Side-chain replacements in a minibinder against a DUF86 domain-containing protein

The starting design was a 70-residue minibinder that laid two helices against a largely helical face of its target, a DUF86 domain-containing protein from the Parcubacteria group. All structures and binding effects described here were predicted by computation, and none was measured.

Target sequence: MKTEIIEKKLEQIKVLLKELKGLLAKPFSLQGFGMIIIRAAERDFQLVVDTASDINMVIVAEKTGKIPENYWRAFSDLEELGIFDEKVLKQLIQASRLRNVLVHDYDFEEDFERFFNSAKFLLPAFDQYVKIIIKYINK

Starting binder sequence: SIKEIIKFLRKLLRILSELIFVLMQAKEKKGGKEAKKIDKMIDIAAAAFDYVEELLEEAEKEEEEEEANQ

Modelled complex:
């Protein structure tokens, strides 16, 4: 297993999660610096999901011999490892769905408050993700 | 047009994502049989999201191929 690469990506996720938690701890606002905070949170959220997806692809490919056809199946394929609580895994998969919505939401009404609240709801699943992956690669 | 289909599919993904989040939040307030009913609704909405995402990927490929061939 390429644990050195995974460890570097986990450190990146920890930094992004710390920043994202700080952004999402602020009150939701569309005025003043509020939109800058929301845009930064969207970017950090996307980067957390994408960096975790990179880790997932390495693990799934090594464990199963299959290369996932797309980023989002890498989270779903983690189910075969049996290392995640069902609730945590479903929340991680939903985070990947939200990431896809953000990337495709080019021309339209984004519900910024819903993103803000959804990201806050999903954050604890990534704390668990980091802990579980660290334990997995240190076996 | 393929562009209008793509726009519609993107809207549908957003709506389905929002539905899944509302159901997940509602589940946290429930237990037993009600939580299991909400789980089934989540599974249906998630399957719909995943299917629409496949349709969107196919539509985006078709758009790219048409533009490349012109």
């Amino acid at each position: 297993m390429k644990t050195e690469i995974i460890e570097k990506k986990l450190e990146q996720i920890k930094v992004l999660l710390k920043e994202l938690k700080g952004l999402l701890a602020k009150p939701f606002s569309l005025q003043g610096f509020g939109m800058i905070i929301i845009r930064a949170a969207e970017r950090d959220f996307q980067l957390v999901v994408d960096t975790a997806s990179d880790i997932n692809m390495v693990i799934v490919a090594e464990k199963t011999g299959k290369i996932p056809e797309n980023y989002w199946r890498a989270f779903s394929d983690l189910e075969e490892l049996g290392i995640f609580d069902e609730k945590v895994l479903k929340q991680l998969i939903q985070a990947s769905r939200l990431r896809n919505v953000l990337v495709h939401d080019y021309d339209f009404e984004e519900d910024f408050e819903r993103f803000f609240n959804s990201a806050k709801f999903l954050l604890p699943a990534f704390d668990q993700y980091v802990k579980i992956i660290i334990k997995y690669i240190n076996k | 047009s393929i562009k209008e289909i793509i726009k519609f599919l993107r809207k549908l993904l957003r709506i389905l994502s929002e539905l899944i989040f509302v159901l997940m939040q509602a589940k946290e307030k429930k237990g037993g049989k009600e939580a299991k009913k909400i789980d089934k609704m989540i599974d249906i909405a998630a399957a719909a999201f995943d299917y629409v995402e496949e349709l969107l990927e196919e539509a985006e490929k078709e758009e790219e191929e048409e533009e490349a061939n012109q």

On the binder's first helix, Phe21 rested against target Gln94, Leu98, Ser118 and Leu122, with binder Met24 and Gln25 nearby on target Phe121. The second helix ran past target Lys90, Arg97, Val101 and His104, presenting several acidic side chains. Each trial altered the binder and was compared with the template, the best design up to that point, which was initially the starting design.

Trial 1. I20L replaced a first-helix isoleucine that packed against target Gln94. In the model, it appeared to impair binding. Leucine still touched Gln94, but binder Ser17 lost its backbone hydrogen bond to that residue, and binder Asp43 lost its salt bridge to target Lys90. Moving the side chain's branch point may have shifted the neighbouring contacts. Ile20 was retained.

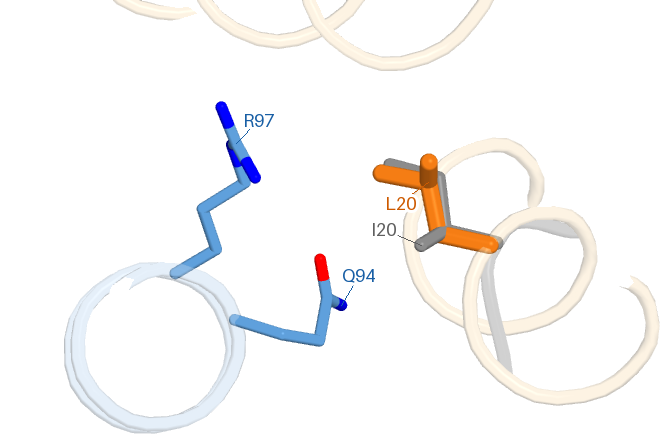
I20L beside target Gln94 and Arg97, with the old side chain in gray, the new one in orange and target residues in blue. Throughout, dashed lines are the polar contacts of just the one model drawn; only those that persist from model to model count as bonds in the text.

Trial 2. E18K reversed the charge of a first-helix glutamate that lay against target Arg114 and near the like-charged Asp111. The variant showed greatly reduced predicted binding and was discarded. Lysine formed a salt bridge with Asp111, but binder Arg14 lost contact with target Val101, and the backbone hydrogen bond from Ser17 disappeared. Placing a positive charge against Arg114 may have cost more than the new pairing returned.

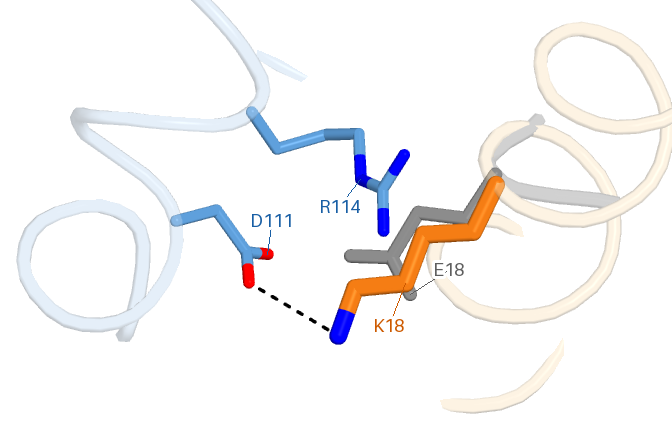
E18K with target Asp111 and Arg114.

Trial 3. D39E lengthened a second-helix aspartate that only grazed target Lys90. The change did not appreciably alter predicted affinity. Glutamate reached far enough to pair with Lys90, while binder Met24 lost its packing on that lysine. An exposed salt bridge probably added little where binder Asp43 already supplied a partner. Asp39 remained.

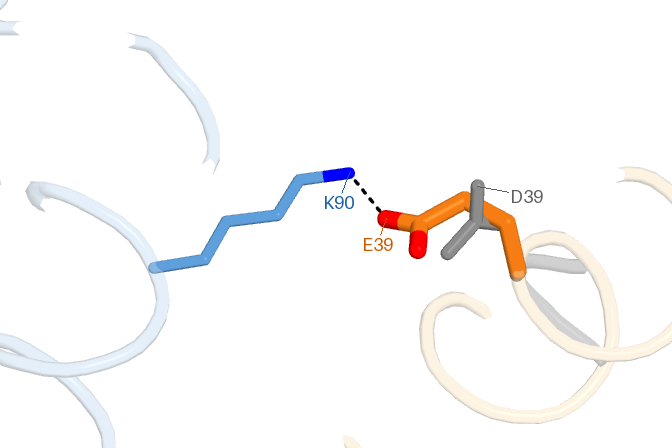
D39E with target Lys90.

Trial 4. F49P replaced the second-helix phenylalanine that covered target Arg97 and Val101. Here the replacement sharply lowered predicted binding, and it was rejected. No reliable bound arrangement emerged. Proline lacks the backbone amide hydrogen needed within a helix, so it could have distorted the binder as well as removing the ring.

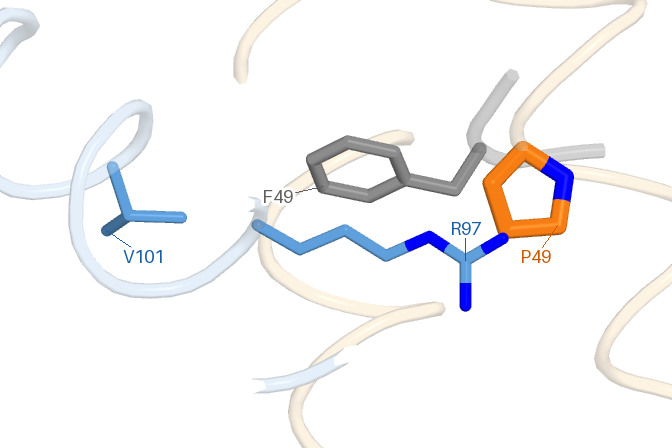
F49P with target Arg97 and Val101.

Trial 5. F49D exchanged the same ring, packed on target Arg97 and Val101, for a short acid. With aspartate in the binder, computed affinity fell steeply, and the complex again could not be modelled with confidence. Although aspartate can pair with arginine, both results at this position suggested a need for a broad nonpolar surface over the valine and the arginine's hydrocarbon stem. Phe49 was kept.

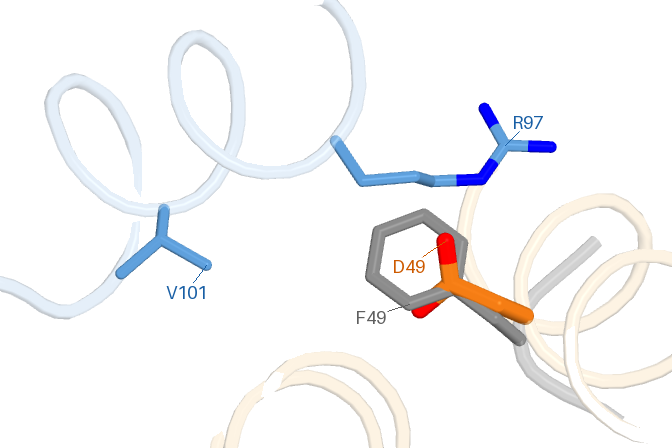
F49D with target Arg97 and Val101.

Trial 6. E28M replaced a first-helix glutamate that formed a salt bridge with target Lys87 and leaned on Phe121. It appeared to have essentially no effect on modelled binding. Methionine preserved the Phe121 contact without the charge pairing, suggesting that this peripheral salt bridge was dispensable. The template was unchanged.

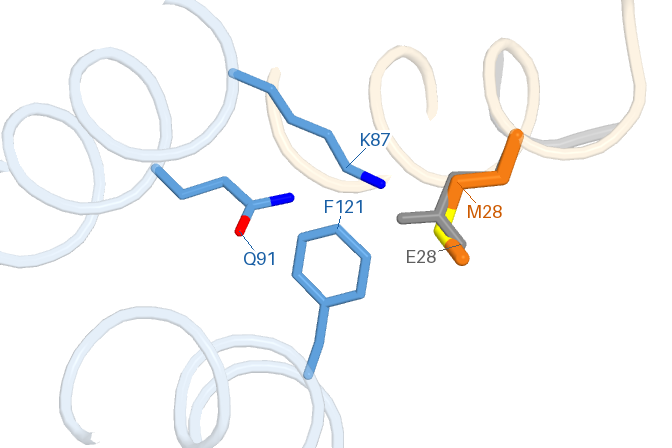
E28M with target Lys87, Gln91 and Phe121.

Trial 7. I20Y put an aromatic ring in place of the isoleucine resting on target Gln94. The variant showed far weaker predicted binding and was set aside. Its placement on the target was uncertain, so no new contacts could be assigned. Together with the leucine result, this pointed to a snug site that suited the shape of isoleucine.

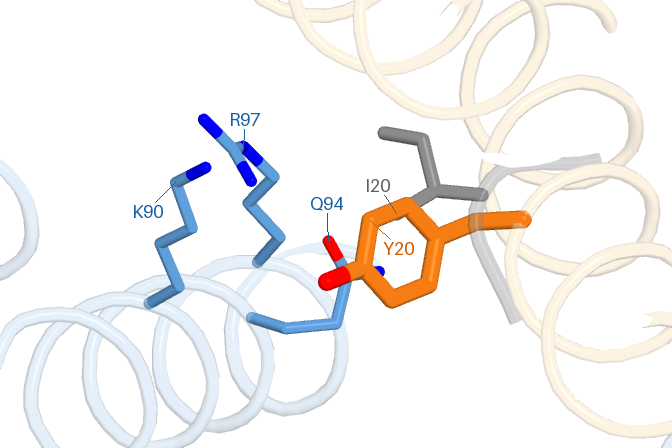
I20Y with target Lys90, Gln94 and Arg97.

Trial 8. I15E and E18Y were made together in the first helix. Ile15 had no persistent target contact, while Glu18 lay against target Arg114 and near Asp111. The pair increased predicted affinity and entered the template. Glu15 formed a salt bridge with Arg114, and Tyr18 packed on target Leu98, Arg114 and Phe115, hydrogen bonding to the Phe115 backbone. In effect, the acid moved away from Asp111 and a ring took its former place. Either replacement, or both, could have produced the gain.

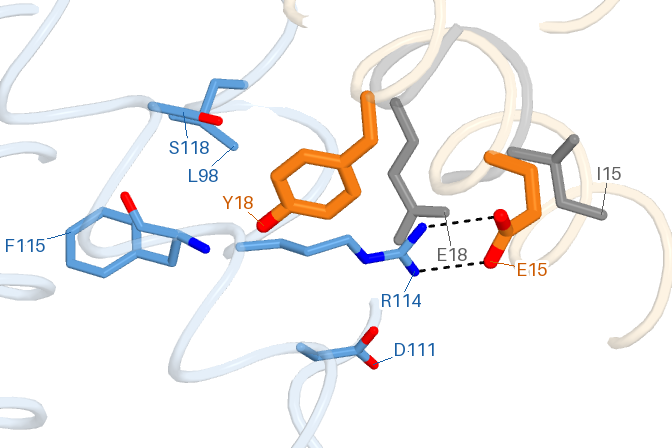
I15E and E18Y with target Leu98, Asp111, Arg114, Phe115 and Ser118.

Trial 9. E28N shortened and neutralized the glutamate touching target Lys87 and Phe121. Here predicted binding held steady, and Glu28 stayed. Asparagine scarcely reached either residue, again implying that this position contributed little. Binder Tyr18 also lost its Leu98 contact and its hydrogen bond to Phe115, without an evident penalty.

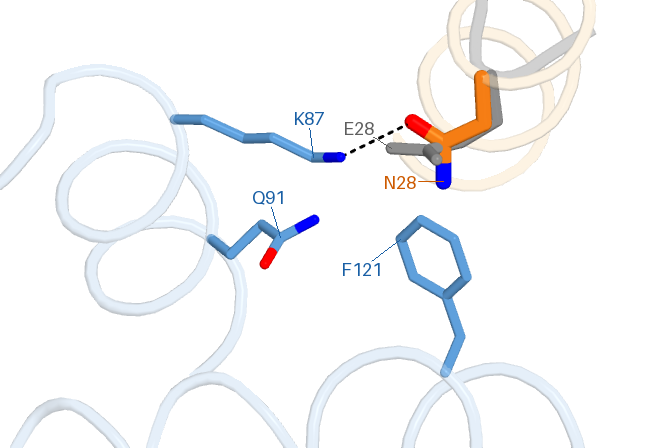
E28N with target Lys87, Gln91 and Phe121.

Trial 10. R10L and E57D replaced a first-helix arginine that packed on target His104 and a second-helix glutamate that brushed Trp72. With both in the binder, expected affinity held about level, and neither was adopted. Leu10 lay against target His104 and Tyr106, whereas Asp57 made no lasting contact. Leucine plausibly stood in for the nonpolar portion of arginine, and there had been little to lose at position 57.

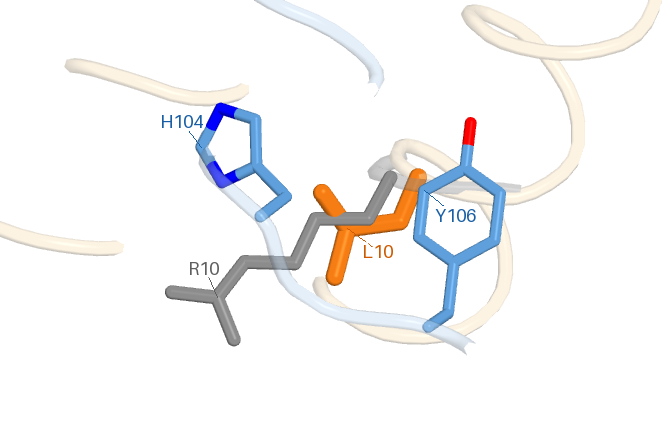
R10L with target His104 and Tyr106.

Trial 11. E15Q removed the charge from the glutamate paired with target Arg114. In the prediction, it appeared to impair binding, so Glu15 was retained. Glutamine made only marginal contact with the arginine, and Tyr18 loosened as it had in trial 9. Because that loosening had been tolerated before and the two side chains were similar in size, the lost charge was the likelier cause.

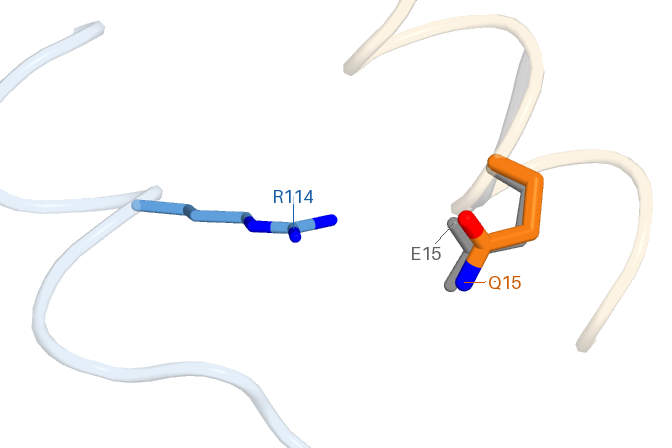
E15Q with target Arg114.

Trial 12. R14Y and E15K altered adjacent first-helix residues. Arg14 packed on target Val101, paired with Asp105 and lay near the like-charged Arg114, which was the partner of Glu15. The variant showed reduced predicted binding and was dropped. Tyr14 spread over target Val101, Tyr106, Asp111 and Arg114, with hydrogen bonds to the target backbone, but Lys15 hardly touched Arg114 and binder Tyr18 withdrew from Leu98 and Phe115. The charge reversal was a plausible cause given trial 11, although the replacements were not separated.

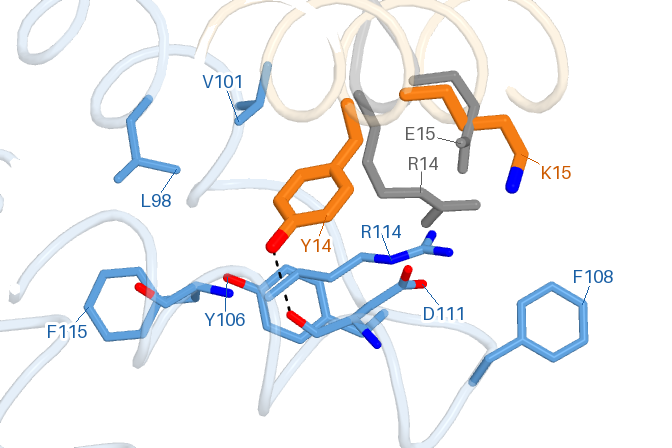
R14Y and E15K with target Leu98, Val101, Tyr106, Phe108, Asp111, Arg114 and Phe115.

Trial 13. R14G and E28S trimmed the arginine contacting target Val101 and Asp105 and the glutamate contacting Lys87 and Phe121. Together they left predicted affinity essentially unaltered and were not carried forward. Gly14 only grazed Val101, and Ser28 had no consistent partner. The salt bridges were apparently expendable, though relief of the repulsion between binder Arg14 and target Arg114 may have offset their loss.

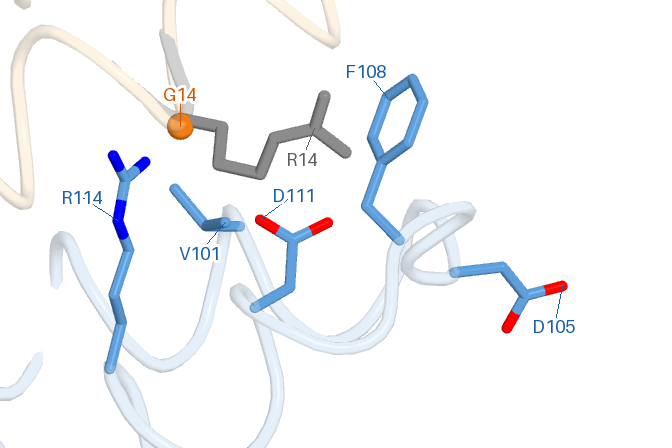
R14G with target Val101, Asp105, Phe108, Asp111 and Arg114.

Trial 14. R14I and F21Y replaced the same arginine, beside target Val101 and Asp105, and a phenylalanine that in this template packed on target Ser118. Here the pair kept computed binding roughly steady, and the template stood. Ile14 contacted target Val101 and Tyr106, and Tyr21 contacted Asn117, Ser118 and Phe121, while binder Tyr18 lost its hold on Leu98 and Phe115. The gains and losses may have balanced.

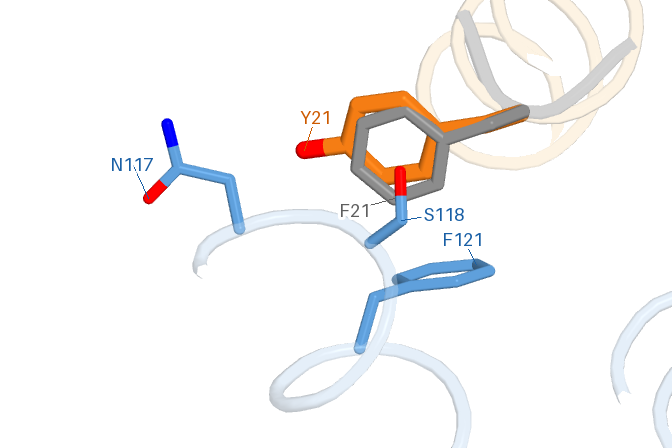
F21Y with target Asn117, Ser118 and Phe121.

Trial 15. E53F replaced a second-helix glutamate that hydrogen bonded to target Asn100. With phenylalanine in the binder, predicted affinity rose, and this variant became the template. The ring packed against target Trp72, Asn100 and His104, while binder Arg10 and Glu60 gained hydrogen bonds to His104. A site flanked by aromatic side chains probably favored a ring over a charged group. The gain came even though Tyr18 lost contact with Leu98 and Phe115.

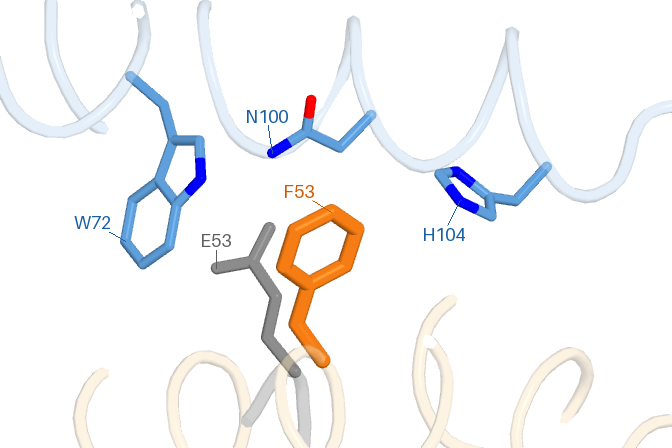
E53F with target Trp72, Asn100 and His104.

Trial 16. L13G and Y18R changed a first-helix leucine that lightly touched target Val101 and the tyrosine lying against Arg114. The combination appeared to impair modelled binding and was not kept. Gly13 remained at the fringe of Val101, and Arg18 packed on target Arg114, bringing like charges together as lysine had in trial 2. Glycine may also have destabilized the helix, so the loss could not be assigned to either replacement.

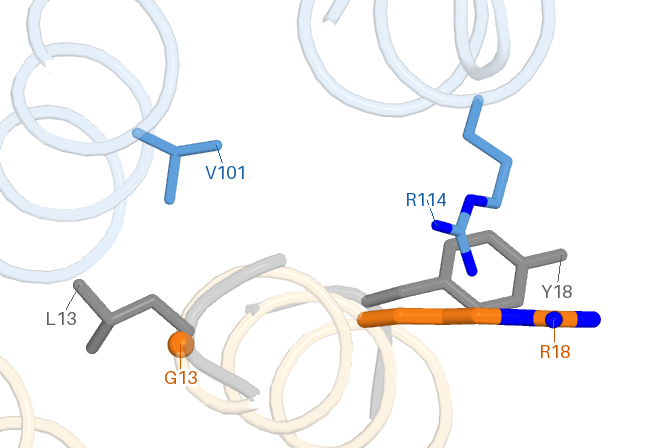
L13G and Y18R with target Val101 and Arg114.

Trial 17. E15H and E60T replaced an acid in each helix. Glu15 paired with target Arg114 while lying near Glu110, and Glu60 hydrogen bonded to target His104. The variant showed reduced predicted binding, and both glutamates stayed. His15 made a hydrogen bond to Arg114 in place of the salt bridge, and Thr60 made no stable contact. The result was consistent with a preference for negative charge at position 15, though E60T may have contributed.

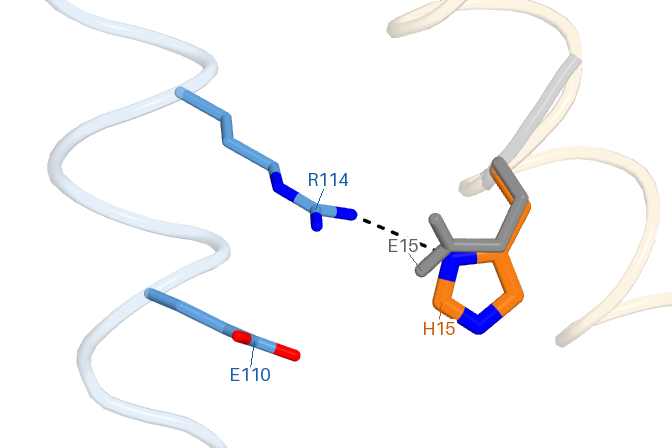
E15H with target Glu110 and Arg114.

Trial 18. D50V replaced the second-helix aspartate that formed a salt bridge with target Arg97. The change greatly decreased predicted affinity and was rejected. The variant had no dependable binding position. Valine could not neutralize the arginine, and this pairing, directly beside the Phe49 contact, may have anchored the second helix.

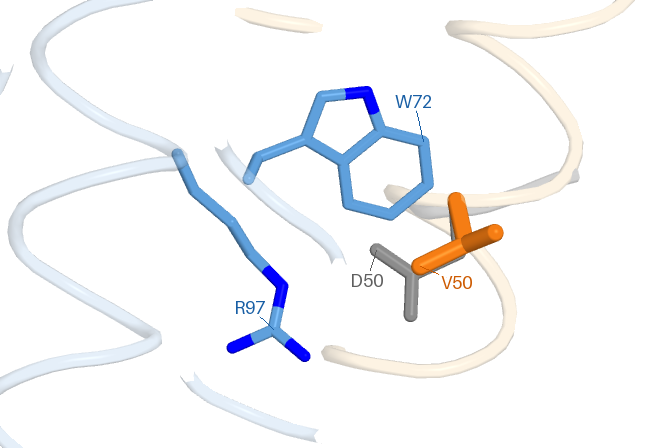
D50V, laid onto the template's pose, with target Trp72 and Arg97.

Trial 19. S17V replaced a first-helix serine that hydrogen bonded to target Gln94 through both its side chain and a backbone contact. Here the replacement raised predicted binding and was adopted. Valine kept the backbone hydrogen bond and packed against target Arg97, Leu98 and Val101, and binder Tyr18 regained its contacts with Leu98 and Phe115. Filling this largely nonpolar patch probably outweighed the loss of the hydroxyl.

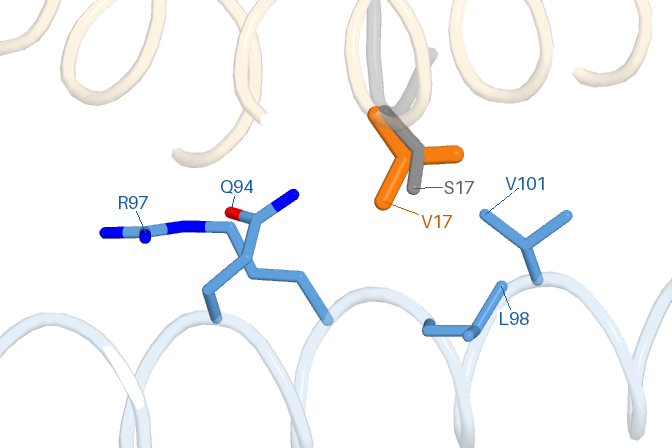
S17V with target Gln94, Arg97, Leu98 and Val101.

The best design overall carried I15E, S17V, E18Y and E53F. It was predicted to bind far better than the starting design, and its interface was modelled with confidence.

Final binder sequence: SIKEIIKFLRKLLRELVYLIFVLMQAKEKKGGKEAKKIDKMIDIAAAAFDYVFELLEEAEKEEEEEEANQ

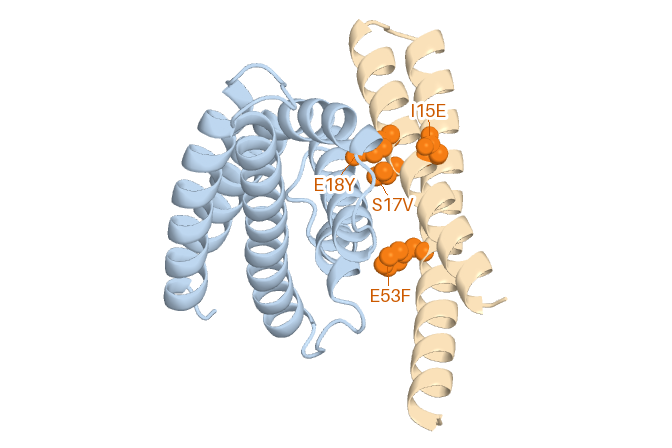
The final complex, with the target in pale blue, the binder in pale orange and the side chains that differ from the starting design as orange spheres.

For this target, the predictions favored a nonpolar centre supported by specifically placed acids. The central positions were a small hydrophobic residue at 17 against target Arg97, Leu98 and Val101, isoleucine at 20 on Gln94, and phenylalanine at 49 over Arg97 and Val101. An aromatic ring was preferred at 53, between target Trp72 and His104. Rings at 18 and 21 covered the surface around target Leu98, Phe115 and Ser118, although the contribution of Tyr18 was never isolated and only aromatic residues were examined at 21.

The charges that mattered most in the predictions were Asp50, facing target Arg97, and Glu15, facing Arg114. Binder positions 10, 14, 28, 39 and 57 tolerated at least some replacements, and gaining or losing peripheral salt bridges there made little difference. The predictions argued against a positive charge at 18, loss of the acid at 15 or 50, leucine or tyrosine at 20, and proline or aspartate at 49.